Designing an antibody Fv against a MoaD family protein

The target is a MoaD family protein from a Nitrososphaerales archaeon: MIKTQVRLLGDLREAMGKEKLEIELSSNLSLKELIEDKLLRYEKLEEHLIDPATKKIRTDIIILVNERSIESSIESEIVKDGDIITLAPVVAGG

The starting Fv, with each chain numbered sequentially: VH: EVQLVESGGGLVQPGGSLRLSCAASGFTFSKSAMSWVRQAPGKGLEWVSVIYTGGSTTYADSVKGRFTISRHNSKNTLYLQMNSLRAEDTAVYYCARLQHGFDVWGQGTTVTVSS VL: DIVMTQSPSFLSASVGDRVTITCRASQGVDVVYLAWYQQKPGKAPKLLIYAASILQSGVPSRFSGSGSGTEFTLTISSLQPEDFATYYCQQFDEYSPITFGQGTKLEIK

Modelled complex:
């Protein structure tokens, strides 16, 4: 049993009504698989995570795993027990 | 190689207009938020404007109503249209990519507003 | 607007010194939106630290960042000749205008 936490900021936090999700996995998934299999089943989260024009995850979201940026791809990042995933929209300006 | 190159700076009189360009290469331009940041001679950094991937824009109060940020994704080019220029707009103008911070910067283009 | 105030504004130090620069925000900033930059004269700024504590690729390990809420620090553990520059903190927190600190000029003694 793998336990991981997802931090939600910005419109993601507002849509879900909480800053954190606790996610349990039966096996190690890629970050892409975690998002698609566990996060996108929340309709409110899907509405704010997915770019409706491209049908892909918004490119203006900062994604961190344990306080490091993922600079390659979400397909290559493997989620491990105790990982903290941060999803932070870039929504600065006034 | 990721690269940003600004152009279009020059000398202009107060009340004049100028358009800056920033040519981007080495990354998928359409998938990045892009920004202008300026620096007056001997002064610190001042954010000017940002344009997001979806096309929404925001501006610093000091330029709101006078400057317009825009982008042409198929040309990999960011623009800043500057109208009603003032002496205090004199600065080096940097083009920058906004990701987890301003992780890529151009070399800057100089705008001088002088009567 | 979130005002970022750096201290000190000017610092003179010797090669090998440990240097700490502080950035104070007028209201809380989530660490994910806090960054530090280095700028040398006549050059564009360079991202050093993002998310308050994470080194940008290619940045030497003598640089470190820490802090949360309203107080953040940049530390250089053993100053090198190439570290003499001006340093800026910066926030781009949600729904706020992007703001920089006023800068800290670090000069060789």

All structures and binding outcomes here are computed by a model, and none has been measured in an experiment.

What happens with light Y33F/E94N? Light Tyr33 lies against target Ile62, Ala88 and Pro89, hydrogen-bonding to the Pro89 backbone. Light Glu94 contacts target Leu9 and Val91, bonds to the Gly10 backbone and forms a salt bridge with Arg13.

Prediction: The variant is far less likely to bind, by the model, which cannot place it reliably. Losing either the hydroxyl or the negative charge could be responsible.

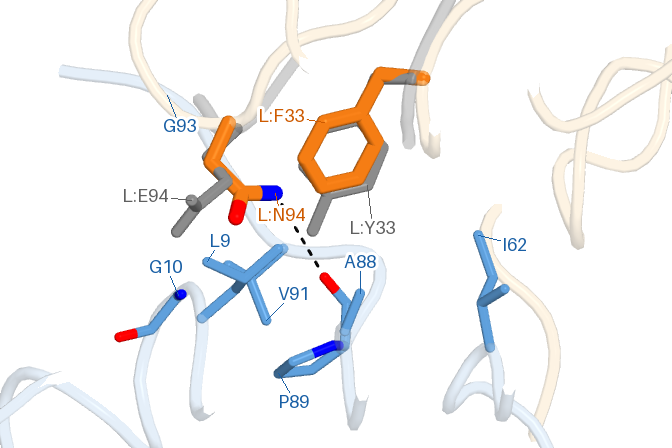
Light Y33F/E94N near target Gly10, Ile62, Pro89 and Val91, with old side chains gray, new ones orange and target residues blue. Only one of the repeated predictions is pictured each time, with dashes for its possible hydrogen bonds; some don't hold up in repeat predictions, and the text doesn't count them.

How does heavy T58Y with light Y95H fare? Heavy Thr58, in CDR-H2, touches target Gly93. Light Tyr95, in CDR-L3, rests on target Val91, and their backbones share a hydrogen bond.

Prediction: The pair is predicted to improve binding and becomes the parent sequence. Heavy Tyr58 covers target Gly93 and Gly94, light His95 only brushes the target's C-terminal tail, and light Phe92 gains contact with target Val90. A flat ring may suit the exposed glycine backbone, though neither substitution can take the credit alone.

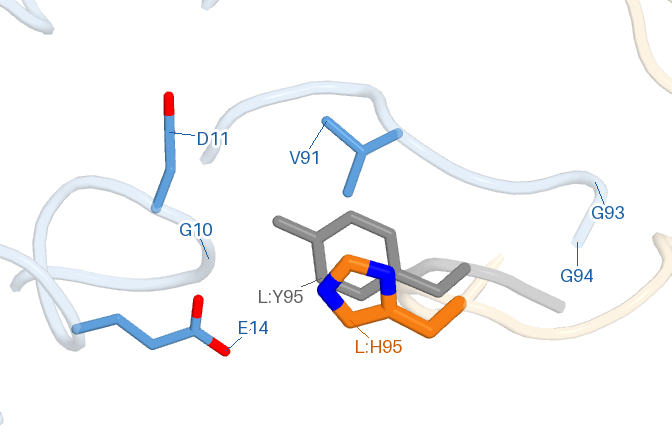
Light Y95H with target Val91, Gly93 and Gly94.

What about heavy L98R? This CDR-H3 leucine sits against target Val90.

Prediction: It ranks worse. The arginine merely grazes target Val90 and Val91, and the pose shifts. Heavy Gln99 and His100 gain contacts, but heavy Lys31, Trp47 and Tyr52 lose some. A long, charged side chain is probably a poor partner for a nonpolar valine.

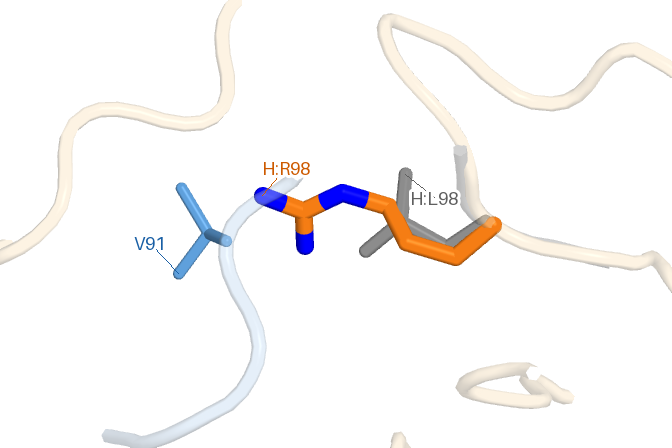
Heavy L98R near target Val91, with the old binder laid onto the new pose.

What does light Y33L do? In the parent sequence, this CDR-L1 tyrosine touches target Leu9, Ile62 and Ala88 and bonds to the Pro89 backbone.

Prediction: The substitution is predicted to be severely damaging, and no dependable pose emerges. Leucine is hydrophobic but has neither ring nor hydroxyl, so the site probably needs more than a nonpolar filler.

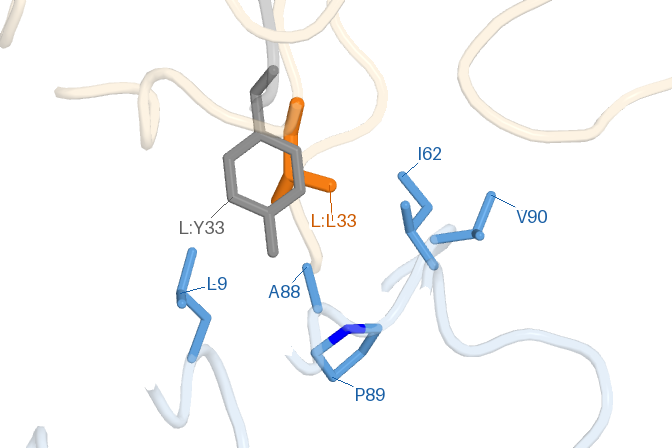
Light Y33L with target Leu9, Ile62, Ala88 and Pro89.

How about light H95S? The histidine makes only glancing contact with target Val91, Ala92 and Gly94.

Prediction: The variant ranks far worse. Serine has no lasting contact with the target, and heavy Tyr58 loses target Gly94, light Tyr33 loses Leu9 and light Tyr50 loses its bond to Ser69. The histidine's own contacts hardly explain this. A ring, whether tyrosine or histidine, may help shape the loop.

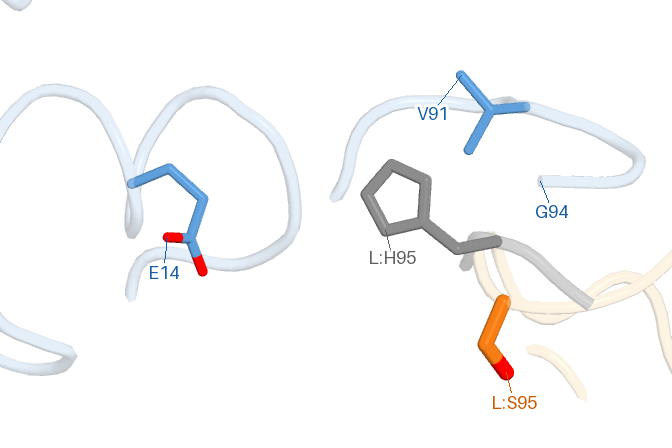
Light H95S with target Glu14, Val91 and Gly94.

Where does heavy L98V lead? The leucine's partner is again target Val90.

Prediction: It is predicted to diminish binding sharply, leaving the model unsure how the Fv sits. Valine is shorter and branches nearer the backbone. Taken with the arginine result, this suggests that the position needs both leucine's shape and its nonpolar character.

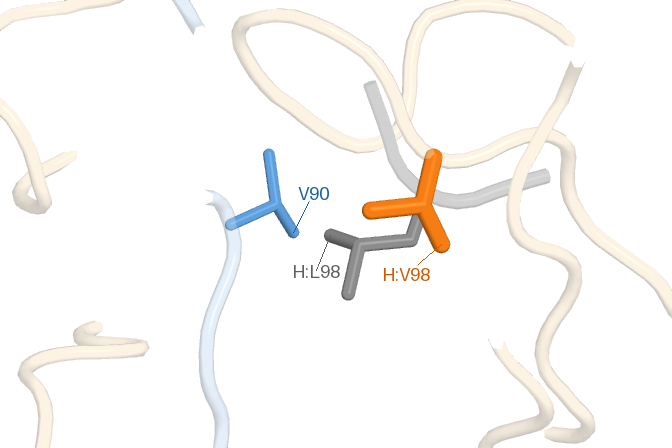
Heavy L98V with target Val90.

What follows from light S96N? This CDR-L3 serine shares a backbone-to-backbone hydrogen bond with target Gly93.

Prediction: The substitution is predicted to be tolerated, ranking about level with the parent sequence, which is kept. Asparagine makes the same bond, although light Tyr50 loses its bond to target Ser69. A main-chain contact can plausibly survive an exchange of small polar side chains.

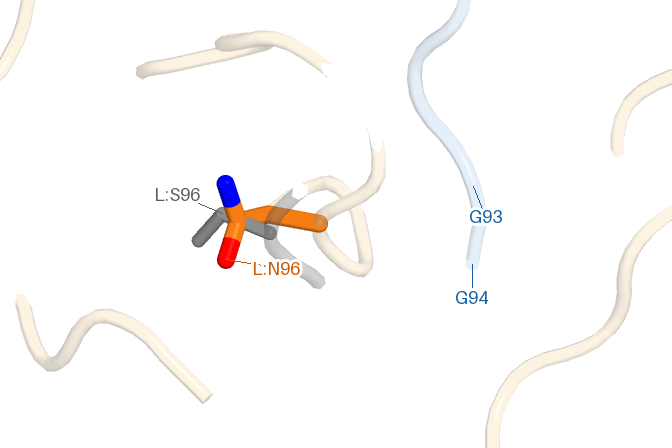
Light S96N with target Gly93 and Gly94.

What happens with heavy Q99W? The CDR-H3 glutamine only skims target Thr59, Ile62 and Val90.

Prediction: It is predicted to boost binding greatly and joins the parent sequence. Tryptophan lies across target Asp60, Ile61, Ile62 and Val90 and hydrogen-bonds to Glu71, while heavy His100 gains bonds to target Ser69 and Glu71. Heavy Lys31, light Tyr50 and light Ile54 give up contacts. The broad indole probably covers a largely hydrophobic patch that glutamine leaves underused, with its NH available to the acid nearby.

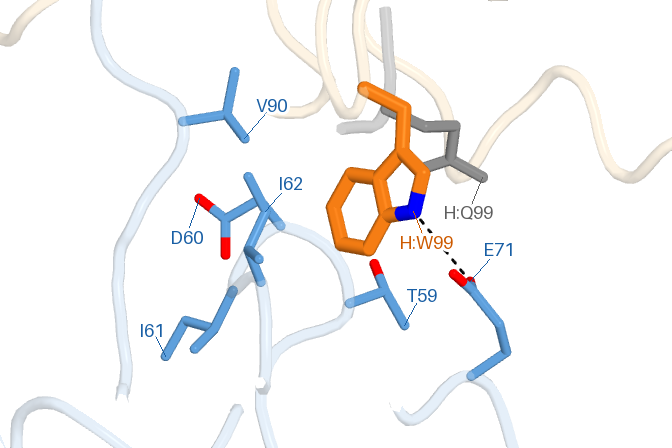
Heavy Q99W with target Asp60, Ile61, Ile62, Glu71 and Val90.

How does heavy Y58N compare? The tyrosine covers target Gly93 and Gly94.

Prediction: This variant is less likely to bind, by the model. Asparagine bonds to the target Gly93 backbone, but heavy Trp47 and light Ile98 lose their hold on the tail. The new bond apparently cannot replace the ring's surface, which supports a role for this tyrosine in the earlier paired gain.

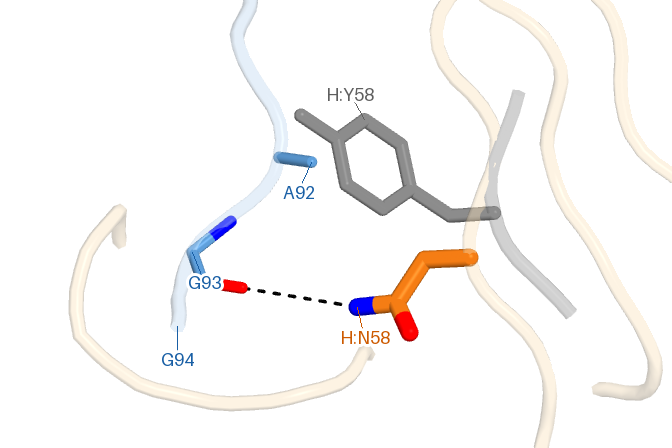
Heavy Y58N with target Ala92, Gly93 and Gly94.

What does light Y33L do with heavy Trp99 present? The tyrosine now touches target Leu9 and Ala88 and still bonds to the Pro89 backbone.

Prediction: It again ranks far worse, with no reliable placement. The gain in CDR-H3 does not seem to make up for this tyrosine. Every replacement tried lacks the hydroxyl, consistent with its hydrogen bond mattering, although the phenylalanine comes with a second substitution.

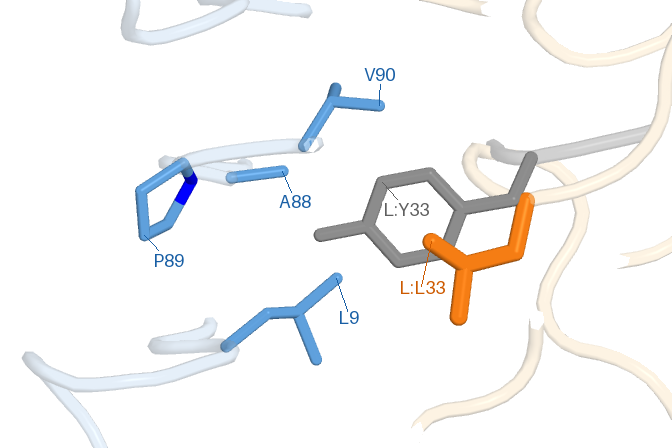
Light Y33L with target Leu9, Ala88, Pro89 and Val90.

What about light I98N? This CDR-L3 isoleucine rests against target Ala92.

Prediction: The change is predicted to impair binding severely. Asparagine makes no consistent contact, heavy Trp47 and Tyr58 both lose target Gly93, and heavy Trp99 loses its bond to Glu71. The isoleucine probably gives the alanine a nonpolar seat that positions the tail for the heavy chain.

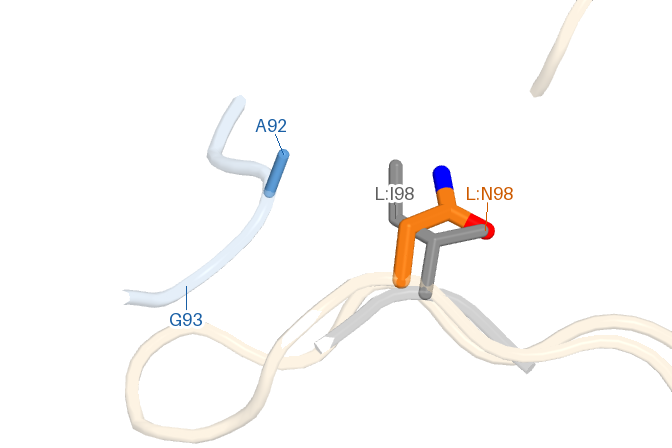
Light I98N with target Ala92 and Gly93.

How does light E94Q fare? The glutamate bonds to the target Gly10 backbone and pairs with target Arg13.

Prediction: The variant is much less likely to bind, by the model. Glutamine touches target Gly10 and bonds to the backbones of Asp11 and Gly93, but the salt bridge is gone. Since the two side chains are nearly the same size, charge is the likely difference, which also fits the earlier variant containing asparagine here.

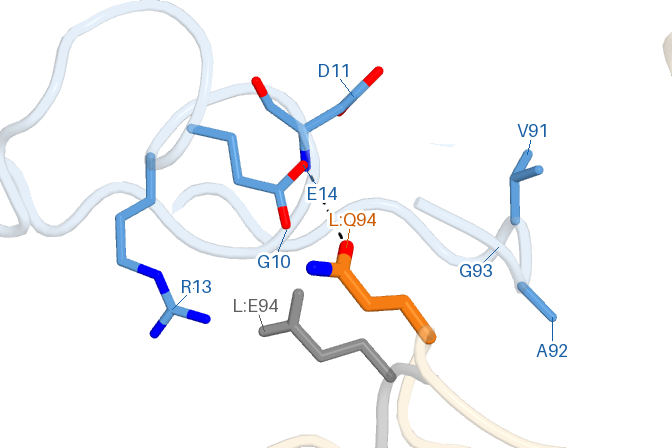
Light E94Q with target Gly10, Asp11, Arg13 and Gly93.

What comes of heavy Y58L with light Y50Q? Heavy Tyr58 lies over target Gly93 and Gly94, and light Tyr50, a framework residue, lies against target Ser69.

Prediction: Together they rank worse. The leucine contacts target Ala92 instead, and the glutamine only brushes target Ser69 and Glu71. Heavy Trp47 and light Ile98 lose the tail, as with heavy Y58N. That resemblance points to the missing ring at heavy position 58, but the light substitution may also contribute.

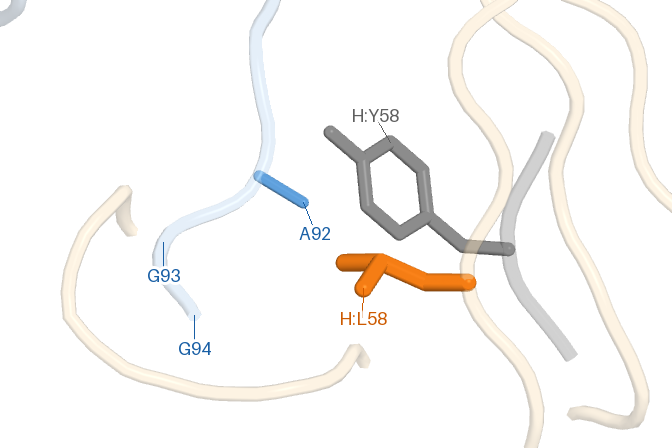
Heavy Y58L with target Ala92, Gly93 and Gly94.

What happens with light F92M/S96A? In CDR-L3, Phe92 touches target Val90, and Ser96 makes its backbone bond with target Gly93.

Prediction: The pair is predicted to be highly damaging. Methionine grazes target Val91, alanine grazes Ala92 and Gly93 without the bond, and heavy Trp99 loses target Ile61 and Glu71. Either substitution might disturb the loop, and this variant cannot separate them.

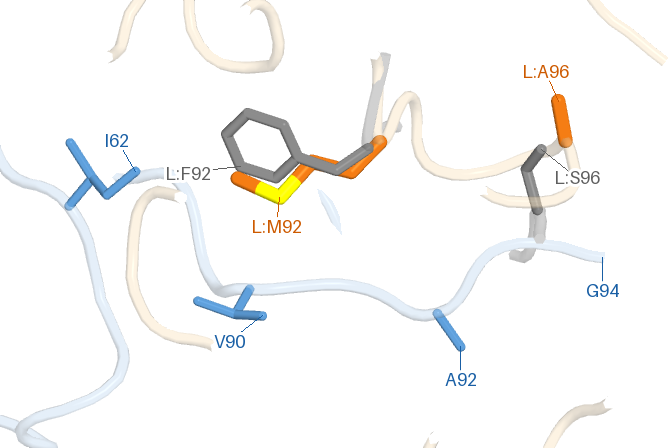
Light F92M/S96A with target Ile62, Val90, Ala92 and Gly94.

What does light F92V do on its own? The phenylalanine's contact is with target Val90.

Prediction: It is predicted to diminish binding greatly. Valine scarcely reaches target Val91, and the pose moves. Heavy Trp47 loses target Gly93, heavy Tyr52 its bond to Ala92, and heavy Trp99 its contact with Ile61. The aromatic ring may brace neighboring binder residues, which would fit the methionine variant too.

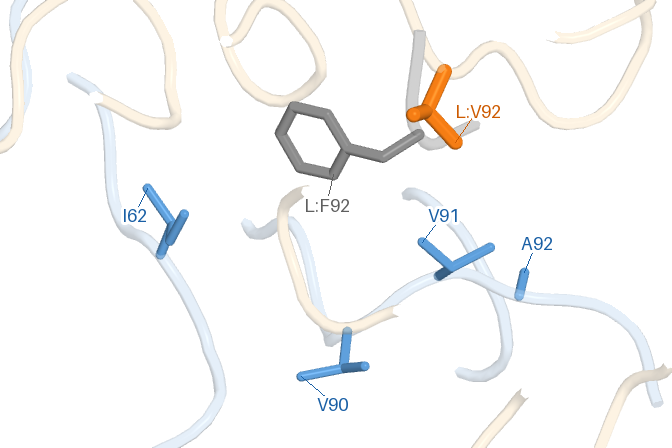
Light F92V with target Ile62, Val90, Val91 and Ala92.

How about light I54A? This CDR-L2 isoleucine touches target Leu64 and Glu67.

Prediction: The variant ranks about the same, and the parent sequence stands. Alanine contacts target Arg68, while light Tyr50 gains Arg68 and a bond to the Ser69 backbone. Heavy Trp99 and His100 lose their bonds to target Glu71. Gains may offset losses along this mostly polar loop, where a bulky side chain seems unnecessary.

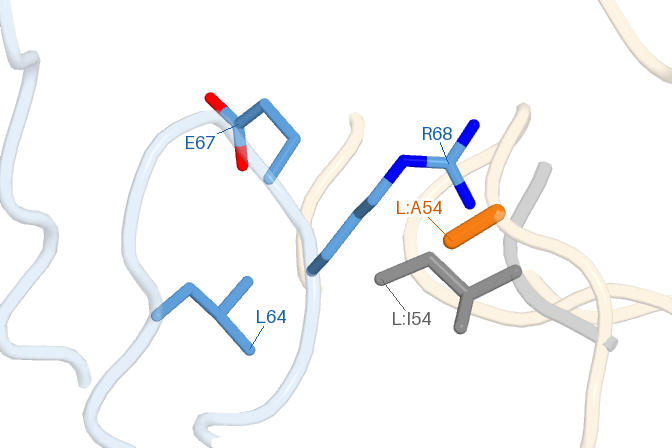
Light I54A with target Leu64, Glu67 and Arg68.

What follows from light V31F? This CDR-L1 valine has no persistent contact with the target.

Prediction: The substitution is predicted to be advantageous and enters the parent sequence. Phenylalanine reaches target Arg7, which also forms a salt bridge with light Asp30. The ring probably adds surface along the arginine, perhaps with a cation-pi interaction.

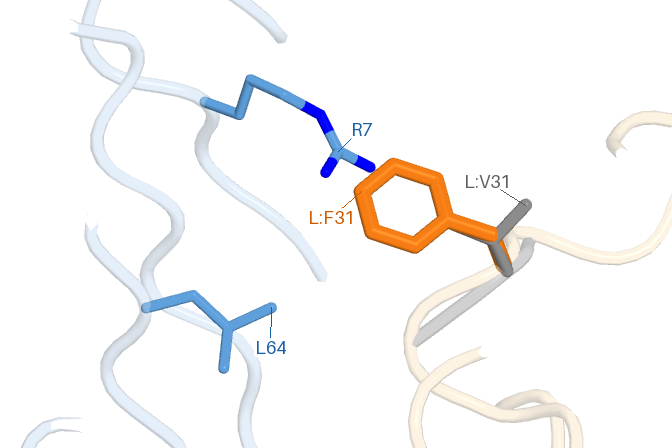
Light V31F with target Arg7 and Leu64.

The best design overall carries heavy T58Y/Q99W and light V31F/Y95H. It ranks far better than the start, and its predicted interface is confident.

Its sequence is: VH: EVQLVESGGGLVQPGGSLRLSCAASGFTFSKSAMSWVRQAPGKGLEWVSVIYTGGSTYYADSVKGRFTISRHNSKNTLYLQMNSLRAEDTAVYYCARLWHGFDVWGQGTTVTVSS VL: DIVMTQSPSFLSASVGDRVTITCRASQGVDFVYLAWYQQKPGKAPKLLIYAASILQSGVPSRFSGSGSGTEFTLTISSLQPEDFATYYCQQFDEHSPITFGQGTKLEIK

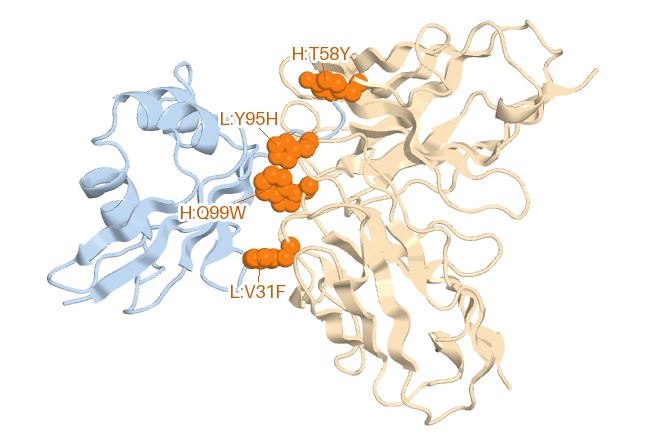
The final complex, with the target pale blue, the binder pale orange and side chains that differ from the start as orange spheres.

What does this target want from a binder? The predictions favor nonpolar and aromatic surfaces along its tail, from Val90 to Gly94. Heavy Leu98 meets target Val90, light Ile98 supports Ala92, and heavy Tyr58 covers the glycines, with heavy Trp47 and Tyr52 alongside. Light position 96 bonds through its backbone and accepts serine or asparagine. Rings are also favored at light positions 92 and 95, perhaps for structural support, since neither is a prominent contact in the final complex.

On the body of the target, the predictions favor tryptophan at heavy position 99 over the Ile62 patch, tyrosine at light 33 for the Pro89 backbone, and a negative charge at light 94 opposite Arg13. Phenylalanine at light 31 adds contact with target Arg7, while light 54 can shrink to alanine.

By the same predictions, a designer should avoid neutralizing light Glu94, making light position 98 polar, exchanging heavy Leu98 for a shorter or charged residue, or removing the rings at heavy 58 and light 33, 92 and 95. New hydrogen bonds do not make up for the lost ring at heavy 58 or the lost charge at light 94.